The target is an Arm DNA-binding domain-containing protein.

Target sequence: MIEKSFGYFFFLKQTKNKCDDVRFIYLKITVNGKSNEISTKRKCEPSKWDARSGRVNGSNVATKELNRFLNVFAMQVYQAKRWLMENKKEVSAQALKEVMTGNYGKPRIIS

Starting minibinder: SEIKIILRIISDILMRMLGRAQQALFQLEEEGSEEGKSAIKVIRKIISILRIMLQMVQELEQQQ

The predicted pose of the binder on its target:
């Protein structure tokens, strides 16, 4: 049986300036080979980032709080996917991003 | 550029593998069987490797 693919992972986004000691944490989502990226609007020092787990190393309160936030953020992807499926909408990386960011179904006006 | 296109293709392949591994892990953890425990350990290692590879590809992609 051929199944539509759905995957996600957190990563640190590199900036063009290269001067920041911290980078923003992004979530990359793919559906059927098409991807989109969503900013968590949270930052992490690259030296503290564990690419293998997709989480922040450390046991202090701030680190535990950030990792808990990332767990909730990932759960929101599944909630958005469930919402689209229950409402018989197409599940795509763009649609997931729009639901998670509160922009689903809004007309796009570019000035 | 051709390099950016190749990196995009590699990223898409890795993301598909990651998604399948994540789905398989979820199903095995829900079953909770004893014979599934060794598969869970292997799949978690595969996911870790895929995340590392994806991080590297993302960095290379952003350099293009």
């Amino acid at each position: 049986m051929i199944e539509k693919s759905f995957g996600y992972f957190f990563f640190l986004k590199q900036t063009k300036n290269k001067c920041d000691d911290v980078r923003f944490i992004y979530l990359k989502i793919t559906v059927n080979g098409k991807s989109n990226e969503i900013s968590t609007k949270r930052k992490c020092e690259p030296s503290k980032w564990d690419a293998r787990s997709g989480r922040v190393n450390g046991s202090n309160v701030a680190t535990k709080e950030l990792n808990r936030f990332l767990n909730v953020f990932a759960m929101q992807v599944y909630q958005a996917k469930r919402w689209l499926m229950e409402n018989k909408k197409e599940v795509s990386a763009q649609a997931l991003k729009e639901v998670m960011t509160g922009n689903y179904g809004k007309p796009r006006i570019i000035s | 550029s051709e390099i950016k296109i190749i990196l995009r293709i590699i990223s898409d392949i890795l993301m598909r593998m990651l998604g399948r591994a994540q789905q398989a892990l979820f199903q095995l953890e829900e079953e909770g069987s004893e014979e599934g425990k060794s598969a869970i350990k292997v799949i978690r290692k595969i996911i870790s490797i895929l995340r590392i590879m994806l991080q590297m590809v993302q960095e290379l992609e952003q350099q293009q």

Every structure and effect on binding described here came from computation, not experiment.

The first candidate was Q58F+Q62F, on the binder's second helix. Q58 had only grazed target F9, F11, K28 and E37, while Q62 rested against target Q14. For this variant, we'd expect weaker binding than for the starting design. No reliable placement on the target emerged, and the starting design stayed the current lead. Two aromatic rings may have been too bulky for this partly polar patch.

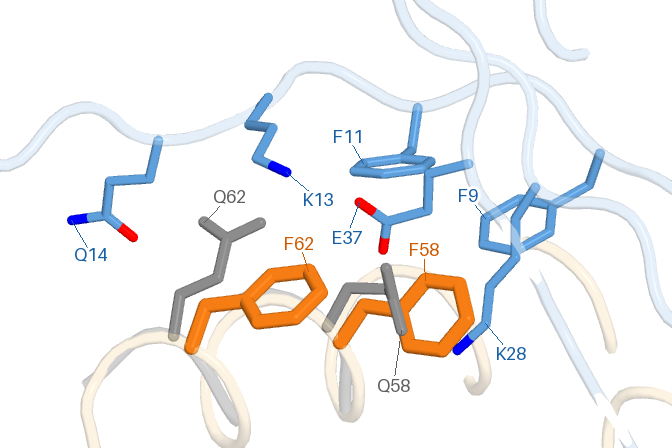
Q58F+Q62F overlaid on the earlier pose near target F11, Q14, K28 and E37, with old side chains gray, new ones orange and target residues blue. Each close-up shows one of several predicted models, with close polar atoms joined by dashes; some don't hold up in repeat predictions, and the text doesn't count them.

D12R+I52Y changed one residue on each helix. D12 had skimmed target G33 and S35, and I52 lay against target R52. Carrying both edits, the binder was predicted to bind better, and it became the current lead. R12 brushed target G33, Y52 kept the contact with target R52, and binder R51 began packing there too. A tyrosine ring can offer arginine a broad surface to lie on, though neither edit was tested alone.

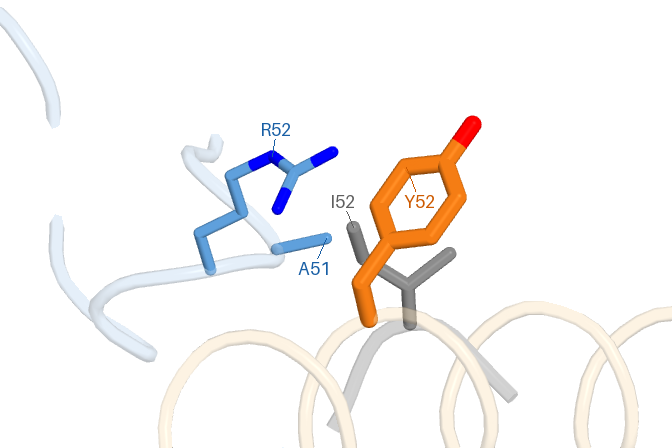
I52Y beside target A51 and R52.

Q62F was then tried by itself. In the current lead, Q62 both touched target Q14 and hydrogen-bonded to its backbone. The model indicated greatly impaired binding. It found no convincing bound arrangement, which suggested that a large, rigid ring fitted poorly beside this target loop.

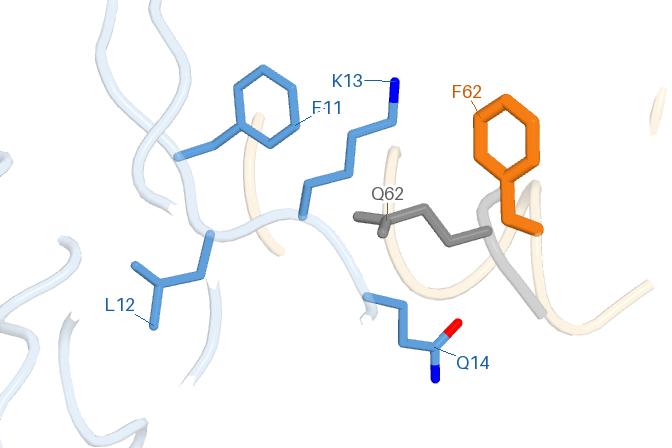
Q62F overlaid on the earlier pose near target L12, K13 and Q14.

Q62I replaced the same glutamine with a smaller, branched hydrophobic residue. With this edit in place, the binder was computed to hold the target more loosely than the current lead did. I62 still touched target Q14, but without the hydrogen bond. Putting a greasy branched group next to polar backbone may have mattered as much as losing the bond.

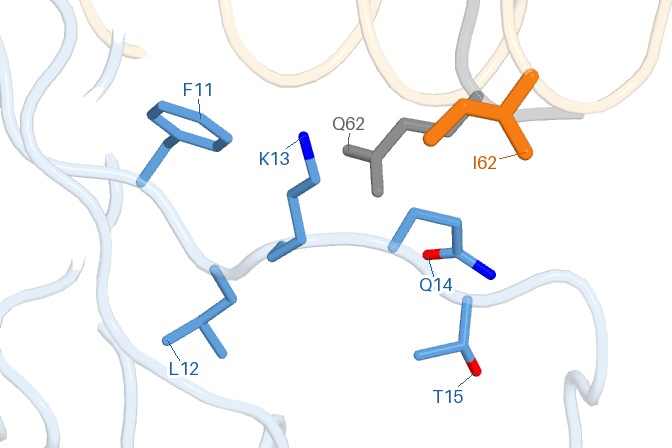
Q62I beside target K13, Q14 and T15.

M15R+R20Q moved to the first helix, where M15 sat against target F9 and T30 and R20 formed a salt bridge with target E3. The predictions left this candidate far less able to bind, and it had no dependable pose. Pushing a charge against the target's F9 ring was a plausible cause, but the salt bridge was removed at the same time.

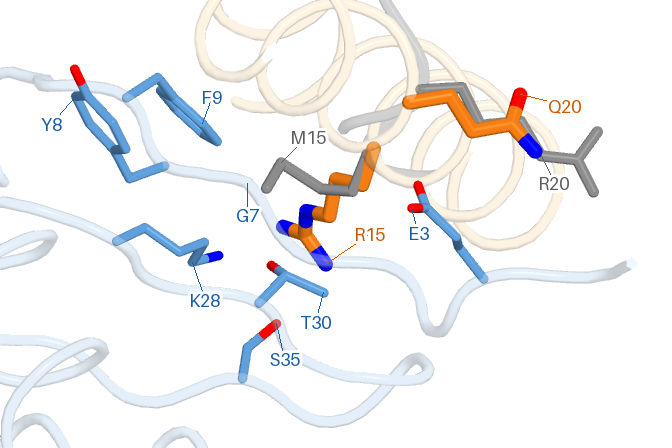
M15R+R20Q with target E3, F9, K28 and T30.

In R16Y+Q58A, the first-helix arginine had barely reached target E3, whereas Q58 now lay on target F11 and hydrogen-bonded to target K28 and E37. The pair was predicted to benefit binding and was carried forward. Y16 hydrogen-bonded to target E3 and packed against both it and target S5, while A58 kept the contact with target F11. Binder S11 gained a hydrogen bond to target K28, binder M15 packed against that same lysine, and binder Q23 reached target S5. The small alanine may have let the helices settle more snugly, or the tyrosine may have supplied the gain.

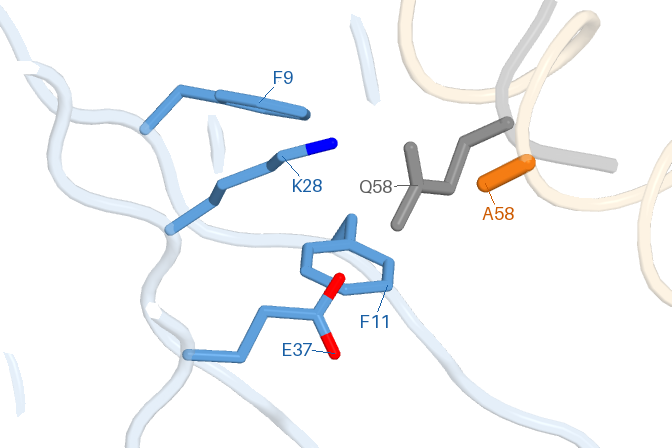
Q58A among target F9, F11, K28 and E37.

Q22K+R51D altered two hydrogen-bonding residues. Q22, on the first helix, had bonded to the backbone of target Y8. R51, on the second, had bonded to the backbone of target R52 and leaned on target R52 and S53. We'd expect much weaker binding here than for the current lead, and no credible complex was found. Aspartate is short and cannot donate a hydrogen bond to a backbone carbonyl, so it probably made a poor substitute for arginine, although the lysine could also have been responsible.

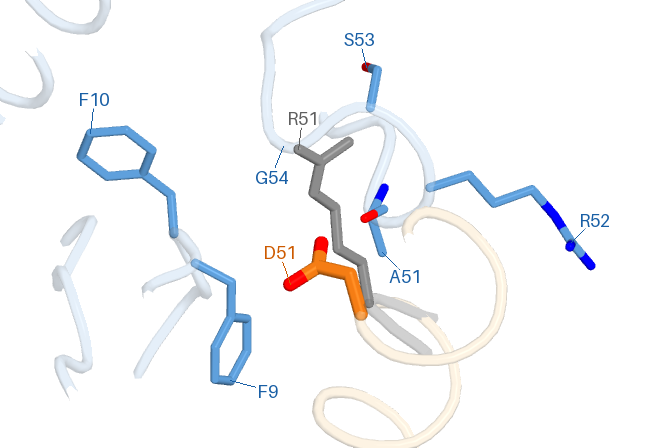
R51D overlaid on the earlier pose near target A51, R52 and S53.

Next came E2M+S48G. E2, at the start of the first helix, had no lasting target contact, and S48, on the second, only brushed target R52. With these edits the binder showed improved modelled binding and became the current lead. Neither new residue touched more than its predecessor had. Binder R51 gained a hydrogen bond to the backbone of target S53, while M15 lost target K28 and Q23 lost its packing on target S5 and its bond to the target F6 backbone. A small shift toward the target's R52 loop was possible, but the edited residues' own contacts did not explain the gain.

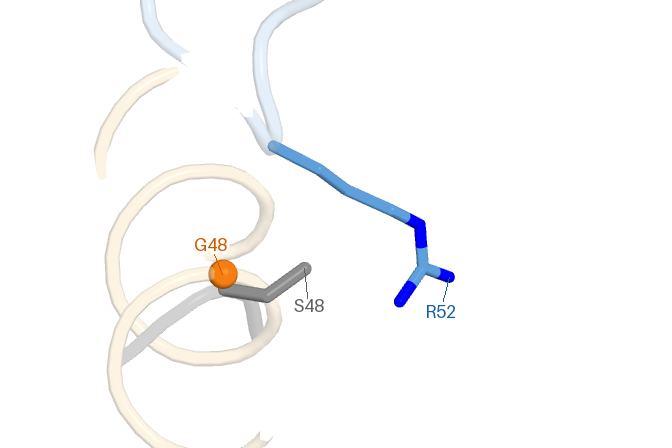
S48G next to target R52.

G48Y+L54K replaced that glycine, lightly touching target R52, along with the second-helix leucine resting on target F9. The model pointed to severely impaired binding and could not place the binder reliably. Lysine likely spoiled a hydrophobic contact with the target's aromatic ring, and tyrosine may also have crowded the loop.

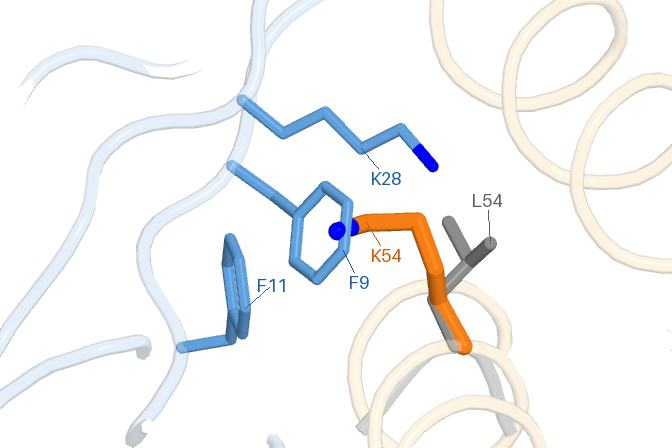
L54K overlaid on the earlier pose near target F9, F11 and K28.

G19A+R20E edited neighbors on the first helix. G19 had just grazed target F6 and G7, and R20 by then had no steady partner. Once edited, the binder was predicted to bind far more loosely than the current lead. A19 packed against target F6, but binder Y16 lost its packing on target S5, as did binder Q22 on target Y8. Even a methyl group may have wedged the helix away from the strand, and the new glutamate could have been repelled by target E3.

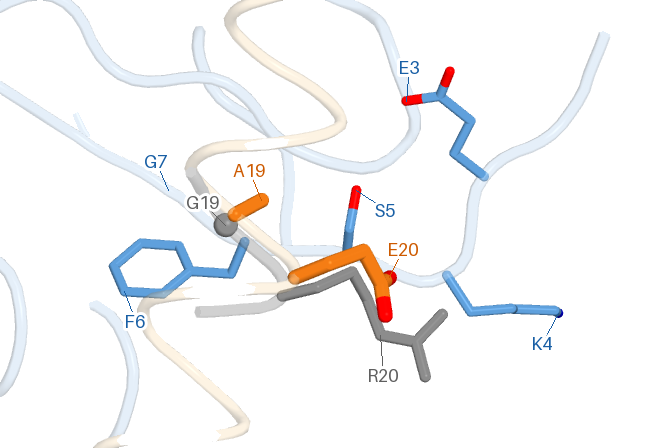
G19A+R20E alongside target E3, S5, F6 and G7.

Q22K on its own removed the glutamine that lay against target Y8 and bonded to its backbone. This was computed to leave the binder much less able to bind, with no trustworthy pose, so the edit was damaging even without R51D. A neutral amide can both donate and accept hydrogen bonds, which probably suited the exposed backbone better than a charged amine.

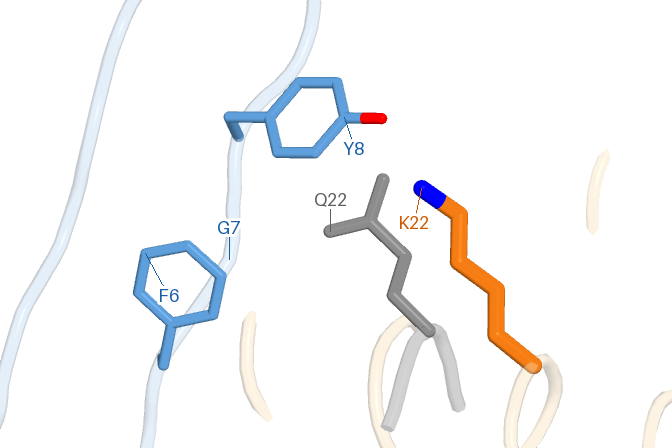
Q22K facing target F6, G7 and Y8.

E59N changed a second-helix residue that had no persistent contact with the target. The edit was predicted to be beneficial and joined the current lead. N59 only skimmed target L12, and binder Y52 lost its packing against target R52, so the contacts gave no clear explanation. Removing a negative charge at the rim of the interface might have helped.

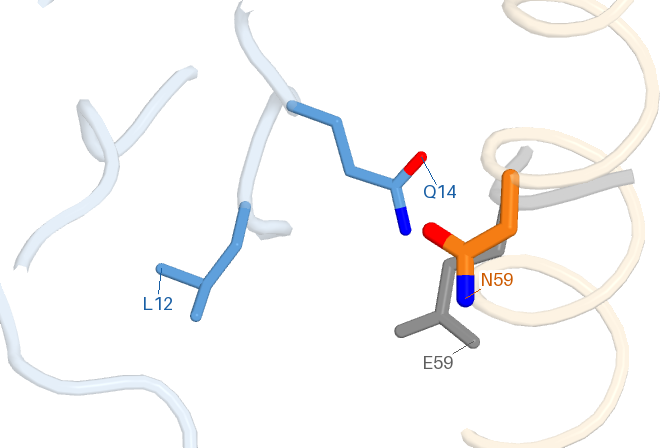
E59N near target L12 and Q14.

G19W+R51E replaced the glycine close to target F6 and G7, and the arginine now bonded to the backbones of target R52 and S53. For this candidate, we'd expect binding far weaker than the current lead's. No well-defined complex formed in the model. Tryptophan probably lacked room against the strand, and glutamate could not donate the arginine's hydrogen bonds, so either might have been enough.

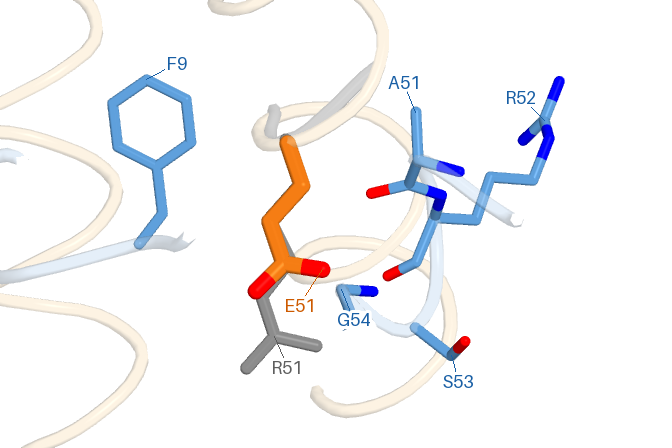
R51E overlaid on the earlier pose near target R52, S53 and G54.

Q22F+R51Y put aromatic rings in place of the residues bonded to the target backbone at Y8 and at R52 and S53. Carrying them, the binder was about unchanged in predicted binding, and the current lead stayed. The pose, however, was different. F22 lay against target F69, F73, Q76 and M100, while Y51 lay against target R68, N71, V72 and M75 and hydrogen-bonded to that asparagine. The rings seemed to favor another, more hydrophobic surface, so the tie did not show that the original site tolerated them.

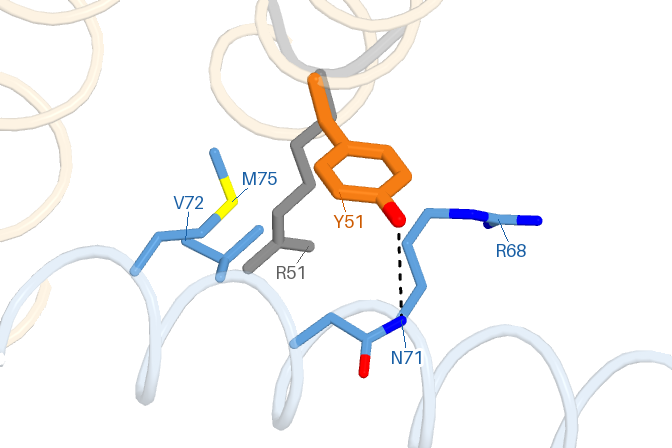
R51Y with target R68, N71, V72 and M75, the earlier binder overlaid on this candidate's pose.

R12G+Y16F+Q22K+N59D spanned both helices. R12 had brushed target G33, Y16 had rested on target S5, Q22 had bonded to the target Y8 backbone, and N59 had grazed target L12. The model returned greatly impaired binding. G12 had no steady contact, F16 shifted to target I2, K22 merely skimmed target Y8, and D59 still grazed target L12. Binder L18 also lost target F9, and R51 lost its bond to target S53. Given its effect alone, Q22K was the obvious suspect, though the others may have contributed.

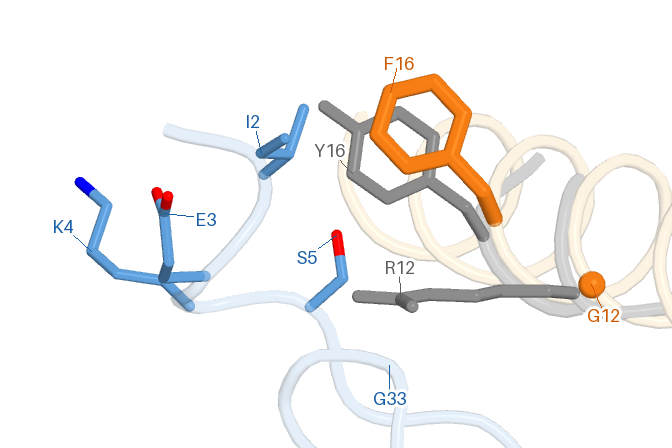
R12G+Y16F with target I2, S5 and G33.

Q23S+Q62A shortened two glutamines. Q23 had barely met target F6, whereas Q62 lay against target K13 and Q14 and bonded to the latter's backbone. With both edits, the binder was expected to bind about as before, and they were not kept. S23 had no stable contact, A62 still touched target Q14, and binder Y52 regained target R52. The Q62 hydrogen bond thus looked dispensable here, suggesting that hydrophobic bulk had been the larger problem with phenylalanine and isoleucine.

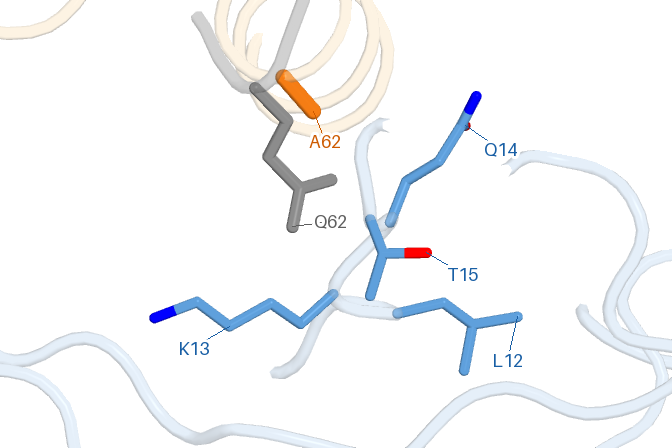
Q62A beside target K13 and Q14.

M15G+R51Y edited the methionine lying on target F9 and T30 and the arginine holding target R52 and S53. The calculation left this binder far less able to bind than the current lead, without a settled pose. Glycine presumably left a gap over the target's F9 ring, and tyrosine was unlikely to reproduce both backbone bonds.

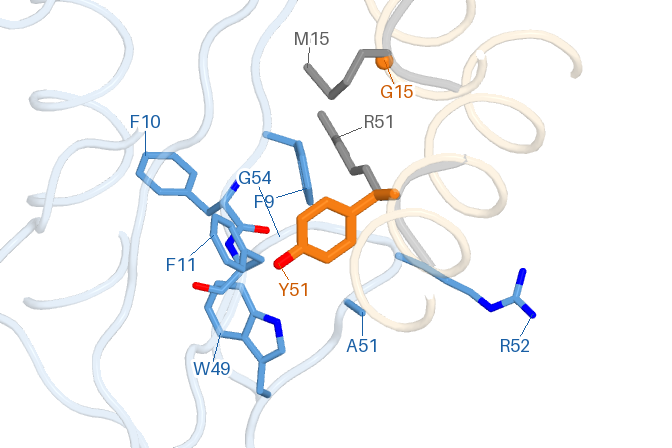
M15G+R51Y overlaid on the earlier pose near target F9, F11, W49 and R52.

Q22Y+N59Q again replaced the partner of the target Y8 backbone, and lengthened the residue grazing target L12. The pair was predicted to be highly detrimental, and no reliable bound structure emerged. Loss of the amide at binder position 22 was the likelier cause, in keeping with Q22K, but this candidate did not isolate it.

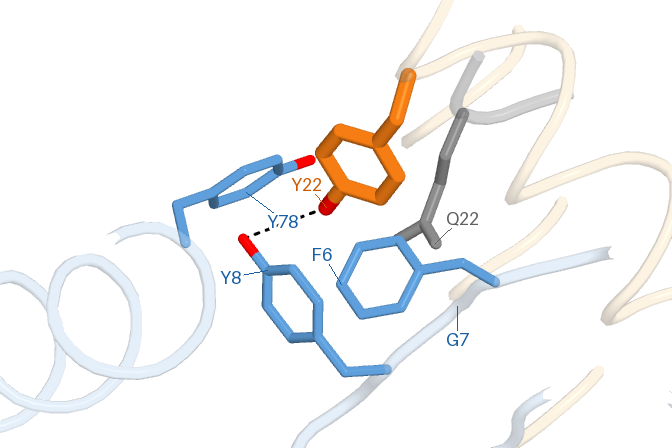
Q22Y with target F6, G7, Y8 and Y78.

R8A+Q23A+F26M+I49T changed peripheral residues. On the first helix, R8 and F26 had no steady contacts and Q23 grazed target F6, while on the second, I49 grazed target R52. Here we'd expect stronger binding than for the current lead, and all four edits were kept. A8 and A23 made no lasting contacts, but M26 packed against target Y78, T49 hydrogen-bonded to target R52, and binder Y52 returned to that arginine. Flexible methionine may have reached a ring that phenylalanine could not, and threonine offered a hydroxyl that isoleucine lacked, though no single edit could be credited.

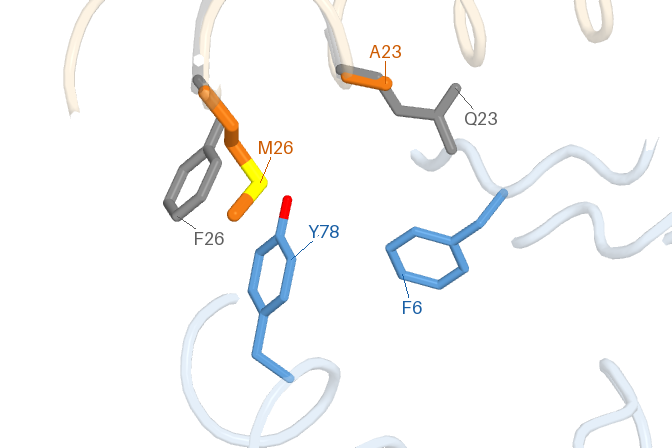
Q23A+F26M near target F6 and Y78.

That candidate was the best overall, with predicted binding far better than the starting design's and a confidently modelled interface. It carried E2M+R8A+D12R+R16Y+Q23A+F26M+S48G+I49T+I52Y+Q58A+E59N.

Final sequence: SMIKIILAIISRILMYMLGRAQAALMQLEEEGSEEGKSAIKVIRKIIGTLRYMLQMVANLEQQQ

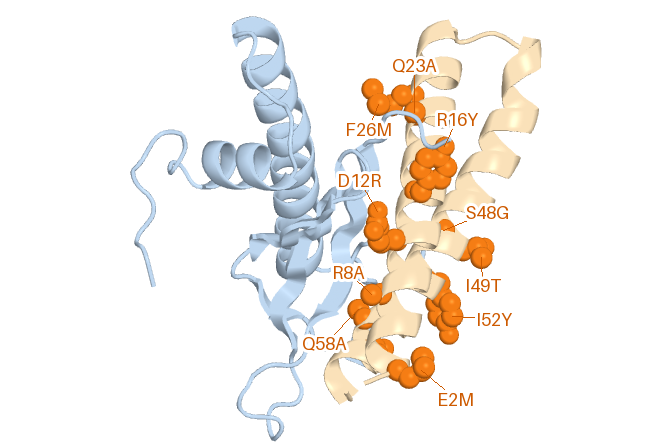
The whole final complex, with the target pale blue, the binder pale orange and side chains that differ from the start as orange spheres.

For this target, the predictions favored a hydrophobic center flanked by hydrogen bonds to the target backbone. Binder M15, L18 and L54 covered target F9, with Q55 and a small A58 against target F11 and S11 bonded to target K28. Around them, the preferred residues were glutamine at binder position 22 for the target Y8 backbone, and arginine at 51 for the backbone of target R52 and S53. Position 62 accepted glutamine or, alongside Q23S, alanine, and asparagine was favored over glutamate at 59. Binder Y16 near target S5, M26 on target Y78, and T49 and Y52 at target R52 all arrived in favorable combinations, so their individual worth was less certain.

The clearest things to avoid in the predictions were lysine at binder position 22 and bulky hydrophobic residues at 62. Combined edits also argued against a charge at 15 or 54, glycine at 15, anything larger than glycine at 19, and an acidic or aromatic replacement for R51 at this site.